Our starting design is a helical minibinder of 94 residues, modelled against a bacterial glycosyltransferase family 1 protein.

The binder begins as: QLKPKTFEDLVEIVFEMLKSLLKEYPDNIVYALSKSEKGKLLLKGMLKYMGRKFIKRNLPEVSKEKSDKVVDEAMKKAEPEVEEKIKKVQEANQ

The target is: MQKRIIDIDYQDTLDGPKGKLLADFMAATLKHGHDVRIASFGMVPRREKLIEIYGSFMASVLVVSKNTLIEGYAQTGAMMHDILVDDNPVVREDEAGFKDFCNRWVHPESATLIEELQDIARTELGFEWKPQVLEC

In silico complex, binder last:
Amino acid sequence: MQKRIIDIDYQDTLDGPKGKLLADFMAATLKHGHDVRIASFGMVPRREKLIEIYGSFMASVLVVSKNTLIEGYAQTGAMMHDILVDDNPVVREDEAGFKDFCNRWVHPESATLIEELQDIARTELGFEWKPQVLEC
Amino acid sequence: QLKPKTFEDLVEIVFEMLKSLLKEYPDNIVYALSKSEKGKLLLKGMLKYMGRKFIKRNLPEVSKEKSDKVVDEAMKKAEPEVEEKIKKVQEANQ
């Protein structure tokens, strides 16, 4: 199984209405041996707060600046993301060269978000993701 | 009562912001990114991102869909400025 890097934006993504669903996906992804990062240009809460909001798995999530990723690419040519969940990506999926920076992108407000993340889990991450269903 | 900003008005506002940002962006980063087509694409992507953030902060009445279109047009207008900046930083590093 090839280890992947999954980057989740914070503002308007993890802190948005789908944050709990995304956190469940992040935890499952970590459990299956992949790297999970919060990649942001903006403010991200400190780790203690992230653990309080989203759960103890956040102790294993790296927090990185997108500026650092861009600078790293400029210096080494290293790919920025394997999988990106972001409402406002730097290079969009429909732009030429997208695959040079990111293998797969998902909009956090997609009407088919769960299906897209399940497909990514199966085809890119090597596991079947079943999101928790909260009963009311 | 202020007149609503037209699409062309918004494009011009964003274009001038992108021009200013490009002038201020660190020469060493522009130089490093200018060495490959992938780097140039990322530089332009960063400028478009900053354009979308500018609209969200300063022109919040503009919808996300319209914001995307405005930024794309403004970036097209800014492409000669990007090329000129790249040429200048490359010449400075010969």

Every structure and every change in binding here is computed, and none is measured.

The binder's third helix makes most of the contacts. Its Leu41, Leu42, Met46 and Tyr49 cover a largely hydrophobic target surface that includes Phe41, Ile70, Tyr73, Met80 and Phe101. The second helix rests on the target helix bearing Ile70 and Ala74, and the fourth offers two aspartates to the target's Arg92. Each step mutates the running best, which for now is this design.

We begin with Leu41Gln, at a leucine that packs against the target's Gly97 and Phe101. The predicted binding outlook is neutral. The glutamine settles against the target's Ala96, and the binder's Leu42 also loses touch with Phe101. This position seems to tolerate a polar side chain, and we keep the starting design.

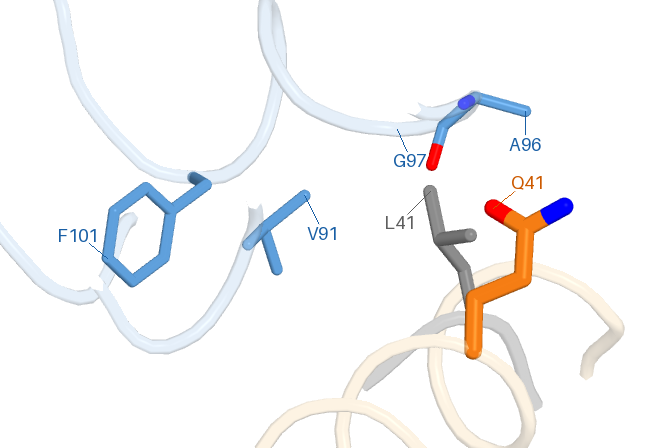
Leu41Gln near the target's Val91, Ala96, Gly97 and Phe101, with the old side chain gray, the new one orange and target residues blue. Here and below, any dashes link polar atoms that lie close in one sampled model; the discussion ignores those that don't recur across predictions.

Next, Lys56Gly removes a lysine that forms a salt bridge with the target's Asp12. For the binder carrying it, predicted association is on par with the running best. Glycine makes no lasting contact, so the bridge appears to be worth little, as is common when water competes for both charges. The mutation is set aside.

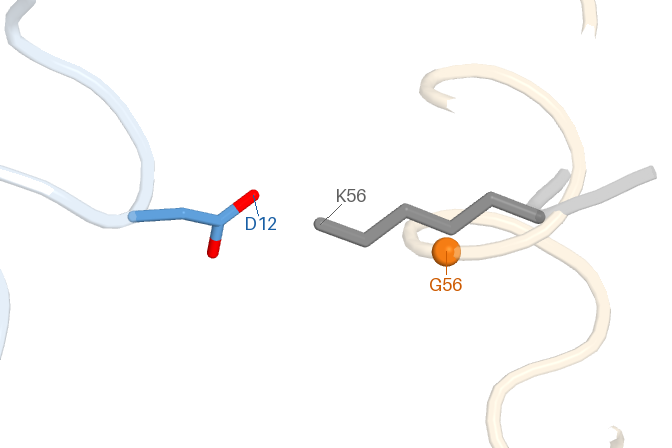
Lys56Gly beside the target's Asp12.

Lys64Val, in the fourth helix, replaces a lysine that only grazes the target's Asp87. The modelled strength of binding holds steady. Valine finds no regular partner, and there was probably little to lose here. We stay with lysine.

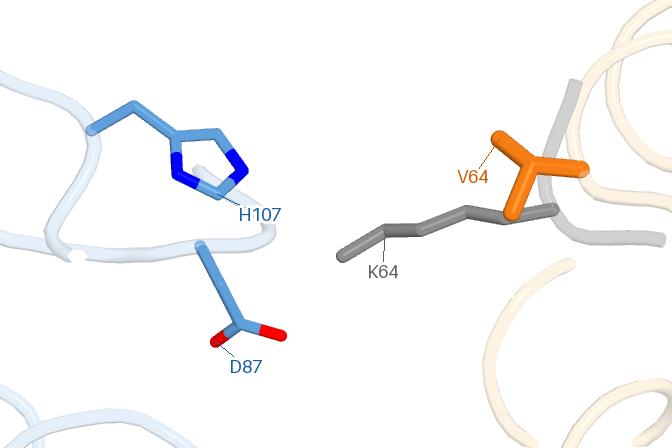
Lys64Val with the target's Asp87 and His107.

Leu41Phe takes us back to the leucine on the target's Gly97 and Phe101. In terms of predicted binding, it is neither a gain nor a loss. The ring reaches the target's Val91 and Glu93 and keeps Phe101. There is evidently room for it, but the added bulk earns nothing, and leucine remains.

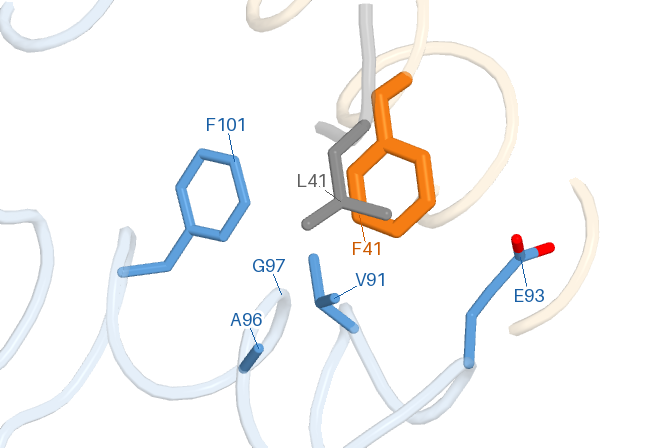
Leu41Phe among the target's Val91, Glu93, Ala96, Gly97 and Phe101.

The next step pairs Leu33Met with Asp68Gln. Leu33 lies on the target's Ile70 and Ala74, and Asp68 forms a salt bridge with its Arg92. Together they are expected to leave the complex about as stable as before. Methionine keeps only Ile70, and glutamine just brushes Arg92. Unless the two effects cancel, this bridge too is dispensable. Neither mutation is kept.

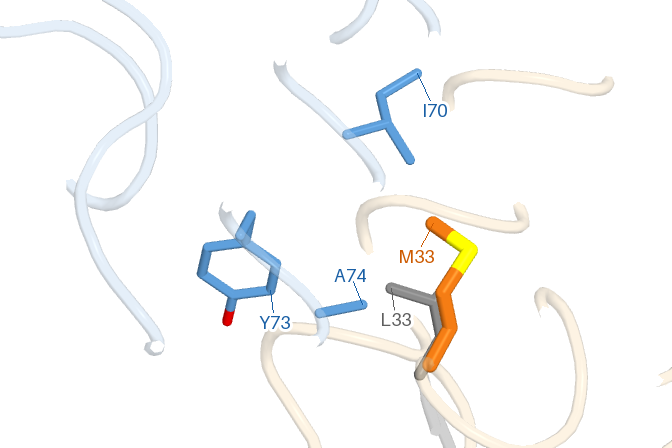
Leu33Met with the target's Ile70, Tyr73 and Ala74.

Now we combine Ser36Met and Leu41Tyr. The serine, in a binder loop, scarcely meets the target's Tyr73, while the leucine sits on Gly97 and Phe101. The model leaves the strength of the interface about where it was. Methionine packs against the target's Tyr73 and Ala74. Tyrosine lies against Val91, Glu95, Ala96 and Phe101, and hydrogen-bonds to the Ala96 backbone. So much new contact might have been expected to help, and the contacts do not tell us why it doesn't. The running best stands.

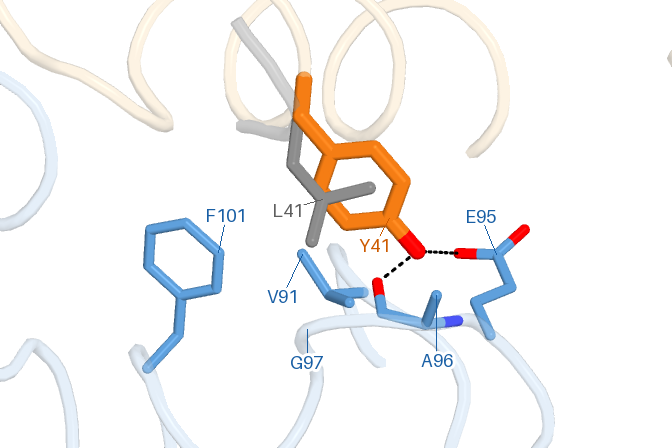
Leu41Tyr among the target's Val91, Glu95, Ala96, Gly97 and Phe101.

Then come Leu42Val and Asp68Glu. Leu42 nestles among the target's Ile70, Tyr73, Met80 and Phe101, and Asp68 pairs with Arg92. The computed outlook for binding is neutral. Valine still reaches all four partners and glutamate preserves the salt bridge, which probably explains why so little changes. We carry neither forward.

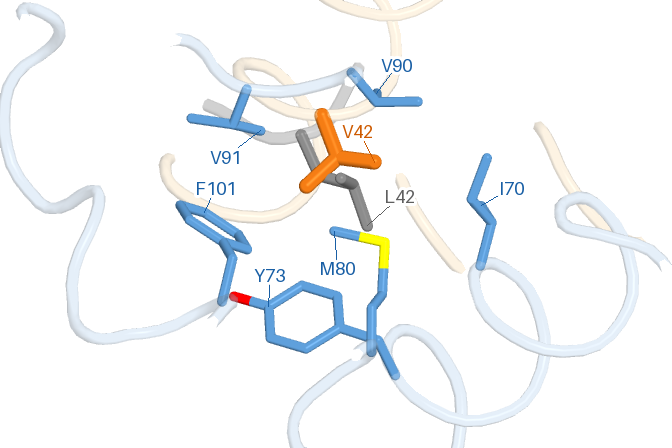
Leu42Val among the target's Ile70, Tyr73, Met80, Val90, Val91 and Phe101.

Gly45Ser adds a side chain in the middle of the third helix, where glycine makes only glancing contact with the target's Val90. For the binder carrying it, predicted association is strongly favored over the running best. Serine packs against the target's Val91 and hydrogen-bonds to Glu95. Its neighbors adjust as well: the binder's Leu41 gains the target's Ala96, Tyr49 gains Pro89, and Lys53 forms a hydrogen bond to Gln11, while Leu42, Met46 and Arg52 each give up some packing.

The likely explanation is that serine fills a small gap and supplies a hydroxyl where a carboxylate can accept it. It is also usually more comfortable in a helix than glycine. This variant becomes the running best.

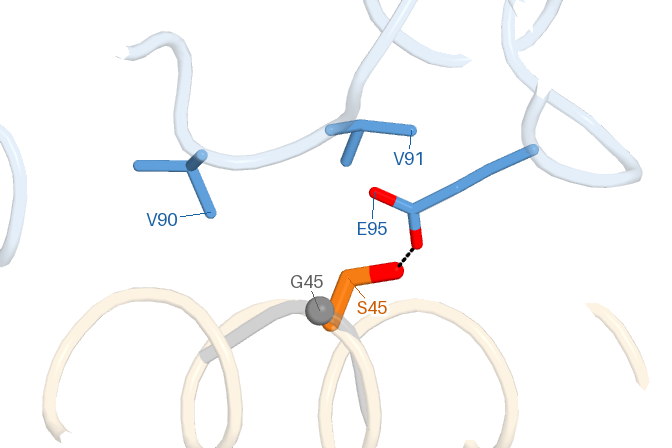
Gly45Ser against the target's Val90, Val91 and Glu95.

With Ser45 in place, Lys56Glu reverses the charge of the lysine paired with the target's Asp12. The predicted strength of binding persists. Glutamate now sits near a like charge, and the binder's Lys53 loses its bond to Gln11, while Leu42 regains Ile70. Since both removal and reversal are tolerated, the charge at position 56 seems to matter little. Lysine stays.

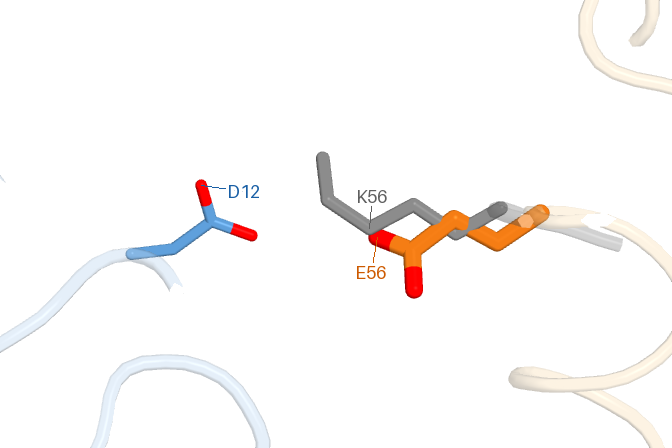
Lys56Glu beside the target's Asp12.

The following step joins Lys38Leu and Glu61Lys. Lys38 lies against the target's Asp100 and forms a salt bridge with it, while Glu61, in a binder loop, has no settled partner. In terms of predicted binding, the pair is an improvement over the running best. Leucine packs on the target's Asp100 and Phe101, and the binder's Leu42 picks up Ile70. Lys61 remains clear of the target.

A hydrophobic side chain may suit this aromatic patch better than a charged one. But the change at 61 could act through overall charge or the loop itself, so we cannot divide the credit. Both mutations go forward.

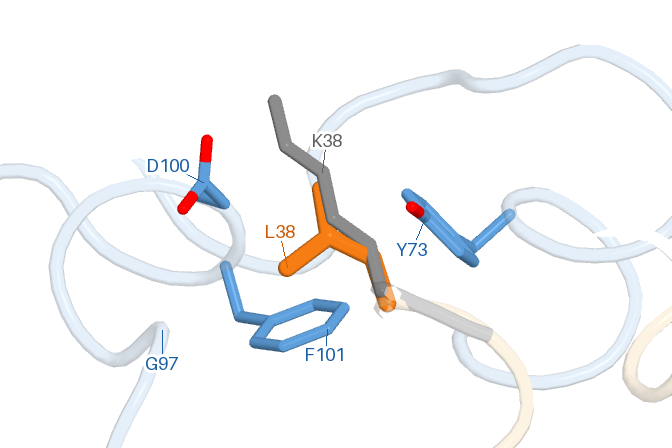
Lys38Leu with the target's Tyr73, Gly97, Asp100 and Phe101.

Asp68Ile returns to the aspartate that forms a salt bridge with the target's Arg92. This mutation is expected to strengthen the complex. Isoleucine packs against that same arginine, whose long side chain offers nonpolar surface as well as charge. Covering that surface may be worth more than the ion pair, especially as the binder's Asp72 can still supply a countercharge. That would fit the earlier variants, where polar glutamine and glutamate brought no evident gain. Ile68 joins the running best.

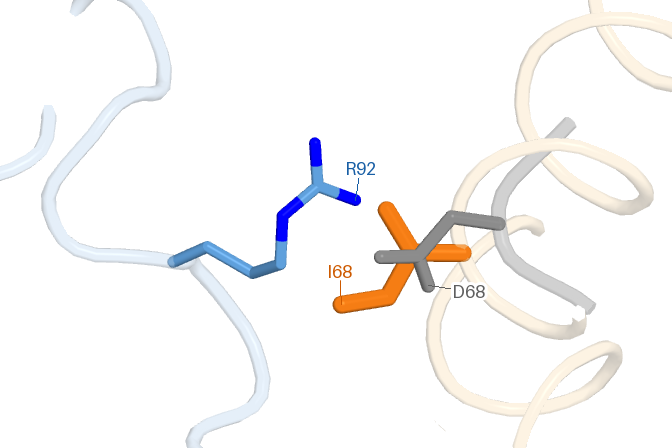
Asp68Ile beside the target's Arg92.

Now consider Tyr49Leu. The tyrosine contacts the target's Phe41, Lys66, Asn88, Pro89 and Val90, and hydrogen-bonds to Lys66. The model says this mutation greatly weakens the interface. Leucine retains Phe41, Asn88 and Val90 but loses Lys66 and Pro89. The binder's Arg52 also loses its bond to the Pro89 backbone, and Leu41 leaves Ala96. Hydrophobicity alone seems insufficient at a site that uses the ring's reach and its hydroxyl. We keep tyrosine.

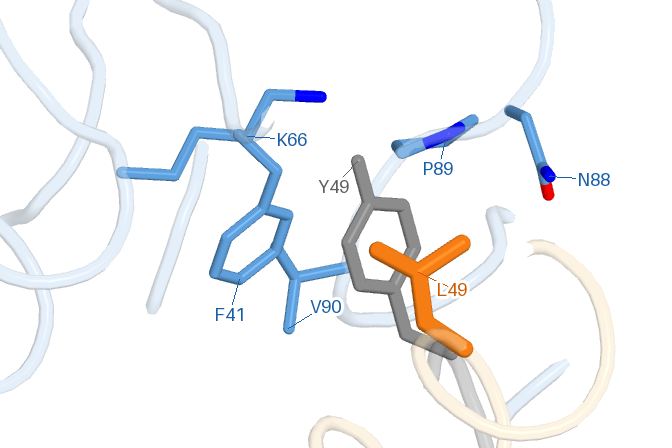
Tyr49Leu among the target's Phe41, Lys66, Asn88, Pro89 and Val90.

Leu38Lys and Ser45Gly restore two original residues. Leu38 currently packs on the target's Tyr73, Asp100 and Phe101, while Ser45 touches Val91 and bonds to Glu95. The predicted binding outlook is strongly negative. Lysine recovers its bridge to Asp100 but loses both aromatic rings, and glycine merely skims Val90. The binder's Tyr49 lets go of Lys66 and Leu41 of Ala96, though Met46 regains the target's Phe41. The result agrees with the earlier gain from serine, but it does not isolate the role of position 38. Both reversions are dropped.

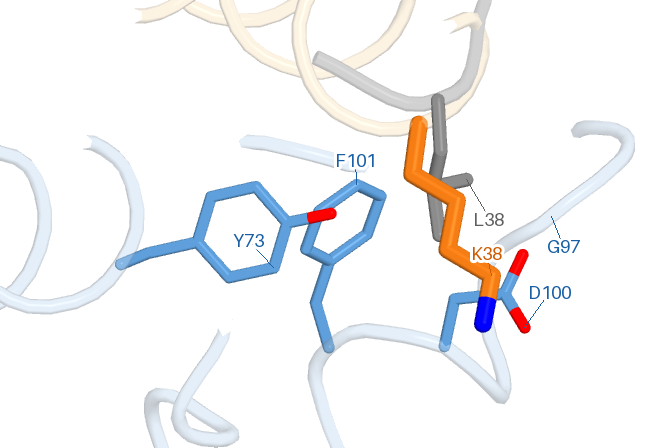
Leu38Lys with the target's Tyr73, Gly97, Asp100 and Phe101.

Next we take Met46Asp with Arg52His. Met46 rests on the target's Ile70. Arg52 hydrogen-bonds to the target's Asn88 and the backbone of Pro89, and lies against Arg92 despite their like charges. For this binder, predicted association is heavily disfavored relative to the running best. The model cannot place it on the target with confidence, so we have no new contacts to interpret. A carboxylate against hydrophobic surface could be costly, and histidine may be too short for arginine's bonds. Either or both could be responsible, and neither is kept.

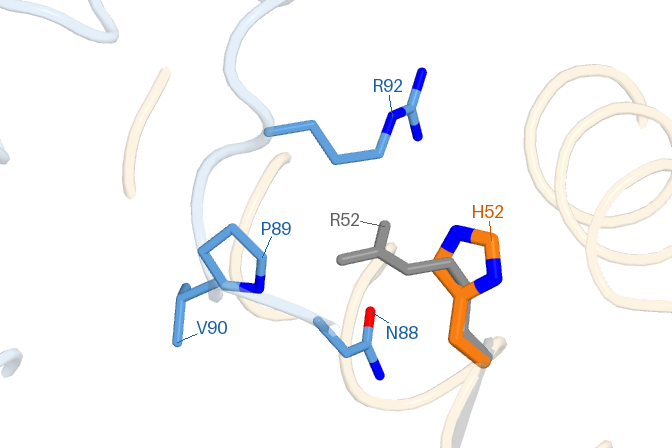
Arg52His, overlaid on the earlier design's pose, with the target's Asn88, Pro89, Val90 and Arg92.

Leu42Val now appears on its own, at a leucine packed against the target's Tyr73, Met80 and Phe101. The computed strength of binding shrinks sharply. Valine holds only Tyr73. Elsewhere, the binder's Leu38 loses Phe101, Tyr49 loses its packing on Lys66, and Met46 moves from Ile70 to Val90. A new bridge from Lys56 to the target's Asp87 does not compensate.

Recall that valine, alongside Asp68Glu, kept all its partners in the starting design and appeared harmless. Perhaps the binder now sits in a way that requires leucine's extra length. Tolerance in one background need not carry over to another, and we retain leucine.

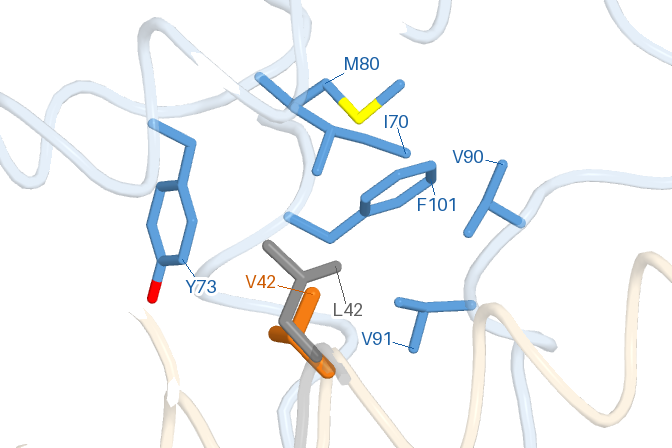
Leu42Val with the target's Ile70, Tyr73, Met80, Val90, Val91 and Phe101.

Ile68Phe puts a ring in place of the isoleucine that packs against the target's Arg92. In terms of predicted binding, it is a step backward. Phenylalanine hardly contacts the arginine. Aromatic rings can stack well on arginine, but the geometry here seems to suit a compact, branched side chain. Isoleucine stays.

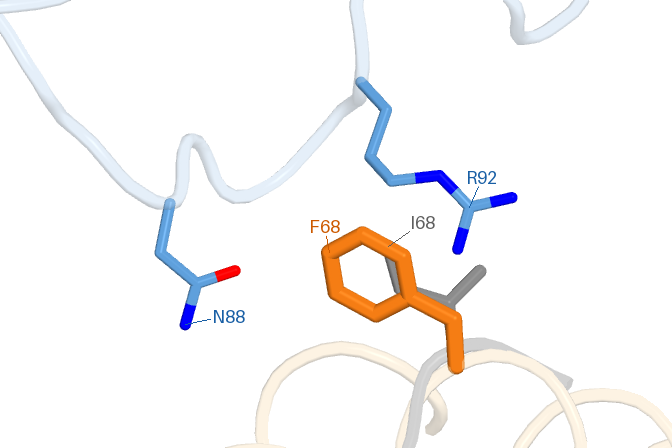
Ile68Phe near the target's Asn88 and Arg92.

Arg52Met changes only the arginine that bonds to the target's Asn88 and Pro89 backbone and lies along Arg92. It is expected to weaken the complex greatly. Methionine makes only faint contact with Asn88. The binder's Leu41 and Tyr49 lose packing on Ala96 and Lys66, although its Tyr25 gains a hydrogen bond to the target's Asn67. Methionine removes the like charge and keeps much of the length, so arginine's value probably lies in its hydrogen bonds. The mutation is discarded.

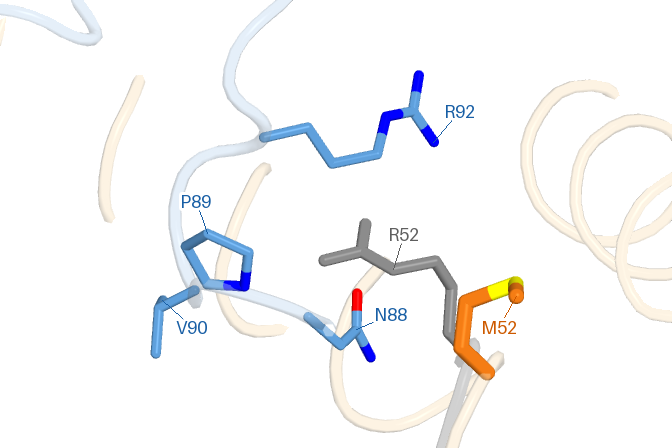
Arg52Met with the target's Asn88, Pro89, Val90 and Arg92.

That leaves as our overall best the design carrying Lys38Leu, Gly45Ser, Glu61Lys and Asp68Ile. It is predicted to bind far better than the start, and its interface is modelled with confidence.

Its sequence is: QLKPKTFEDLVEIVFEMLKSLLKEYPDNIVYALSKSELGKLLLKSMLKYMGRKFIKRNLPKVSKEKSIKVVDEAMKKAEPEVEEKIKKVQEANQ

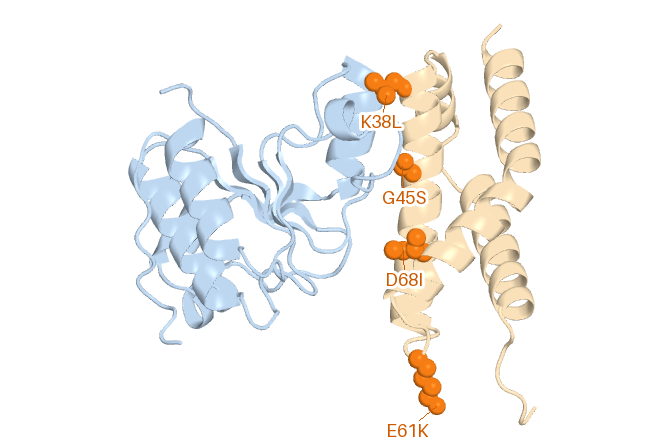
The final complex, with the target pale blue, the binder pale orange and the side chains that differ from the start as orange spheres.

So what does this target want? The predictions favor a binder whose third helix grips the target loop from Asn88 to Glu95. That calls for a small hydroxyl side chain at binder position 45 to meet Val91 and Glu95, a tyrosine at 49 to span from that loop to Lys66, and an arginine at 52 to bond to Asn88 and Pro89. They also favor leucine at 42 against the target's Tyr73, Met80 and Phe101, and isoleucine at 68 along Arg92. Leucine at 38 and methionine at 46 fit the hydrophobic surface, though neither position was tested alone.

Binder positions 41, 56 and 64 look forgiving, and the salt bridges that were removed seem to count for little. In the improved design, the predictions argue against glycine at 45, shorter side chains at 42 and 49, phenylalanine at 68, and any loss of the hydrogen bonds at 52.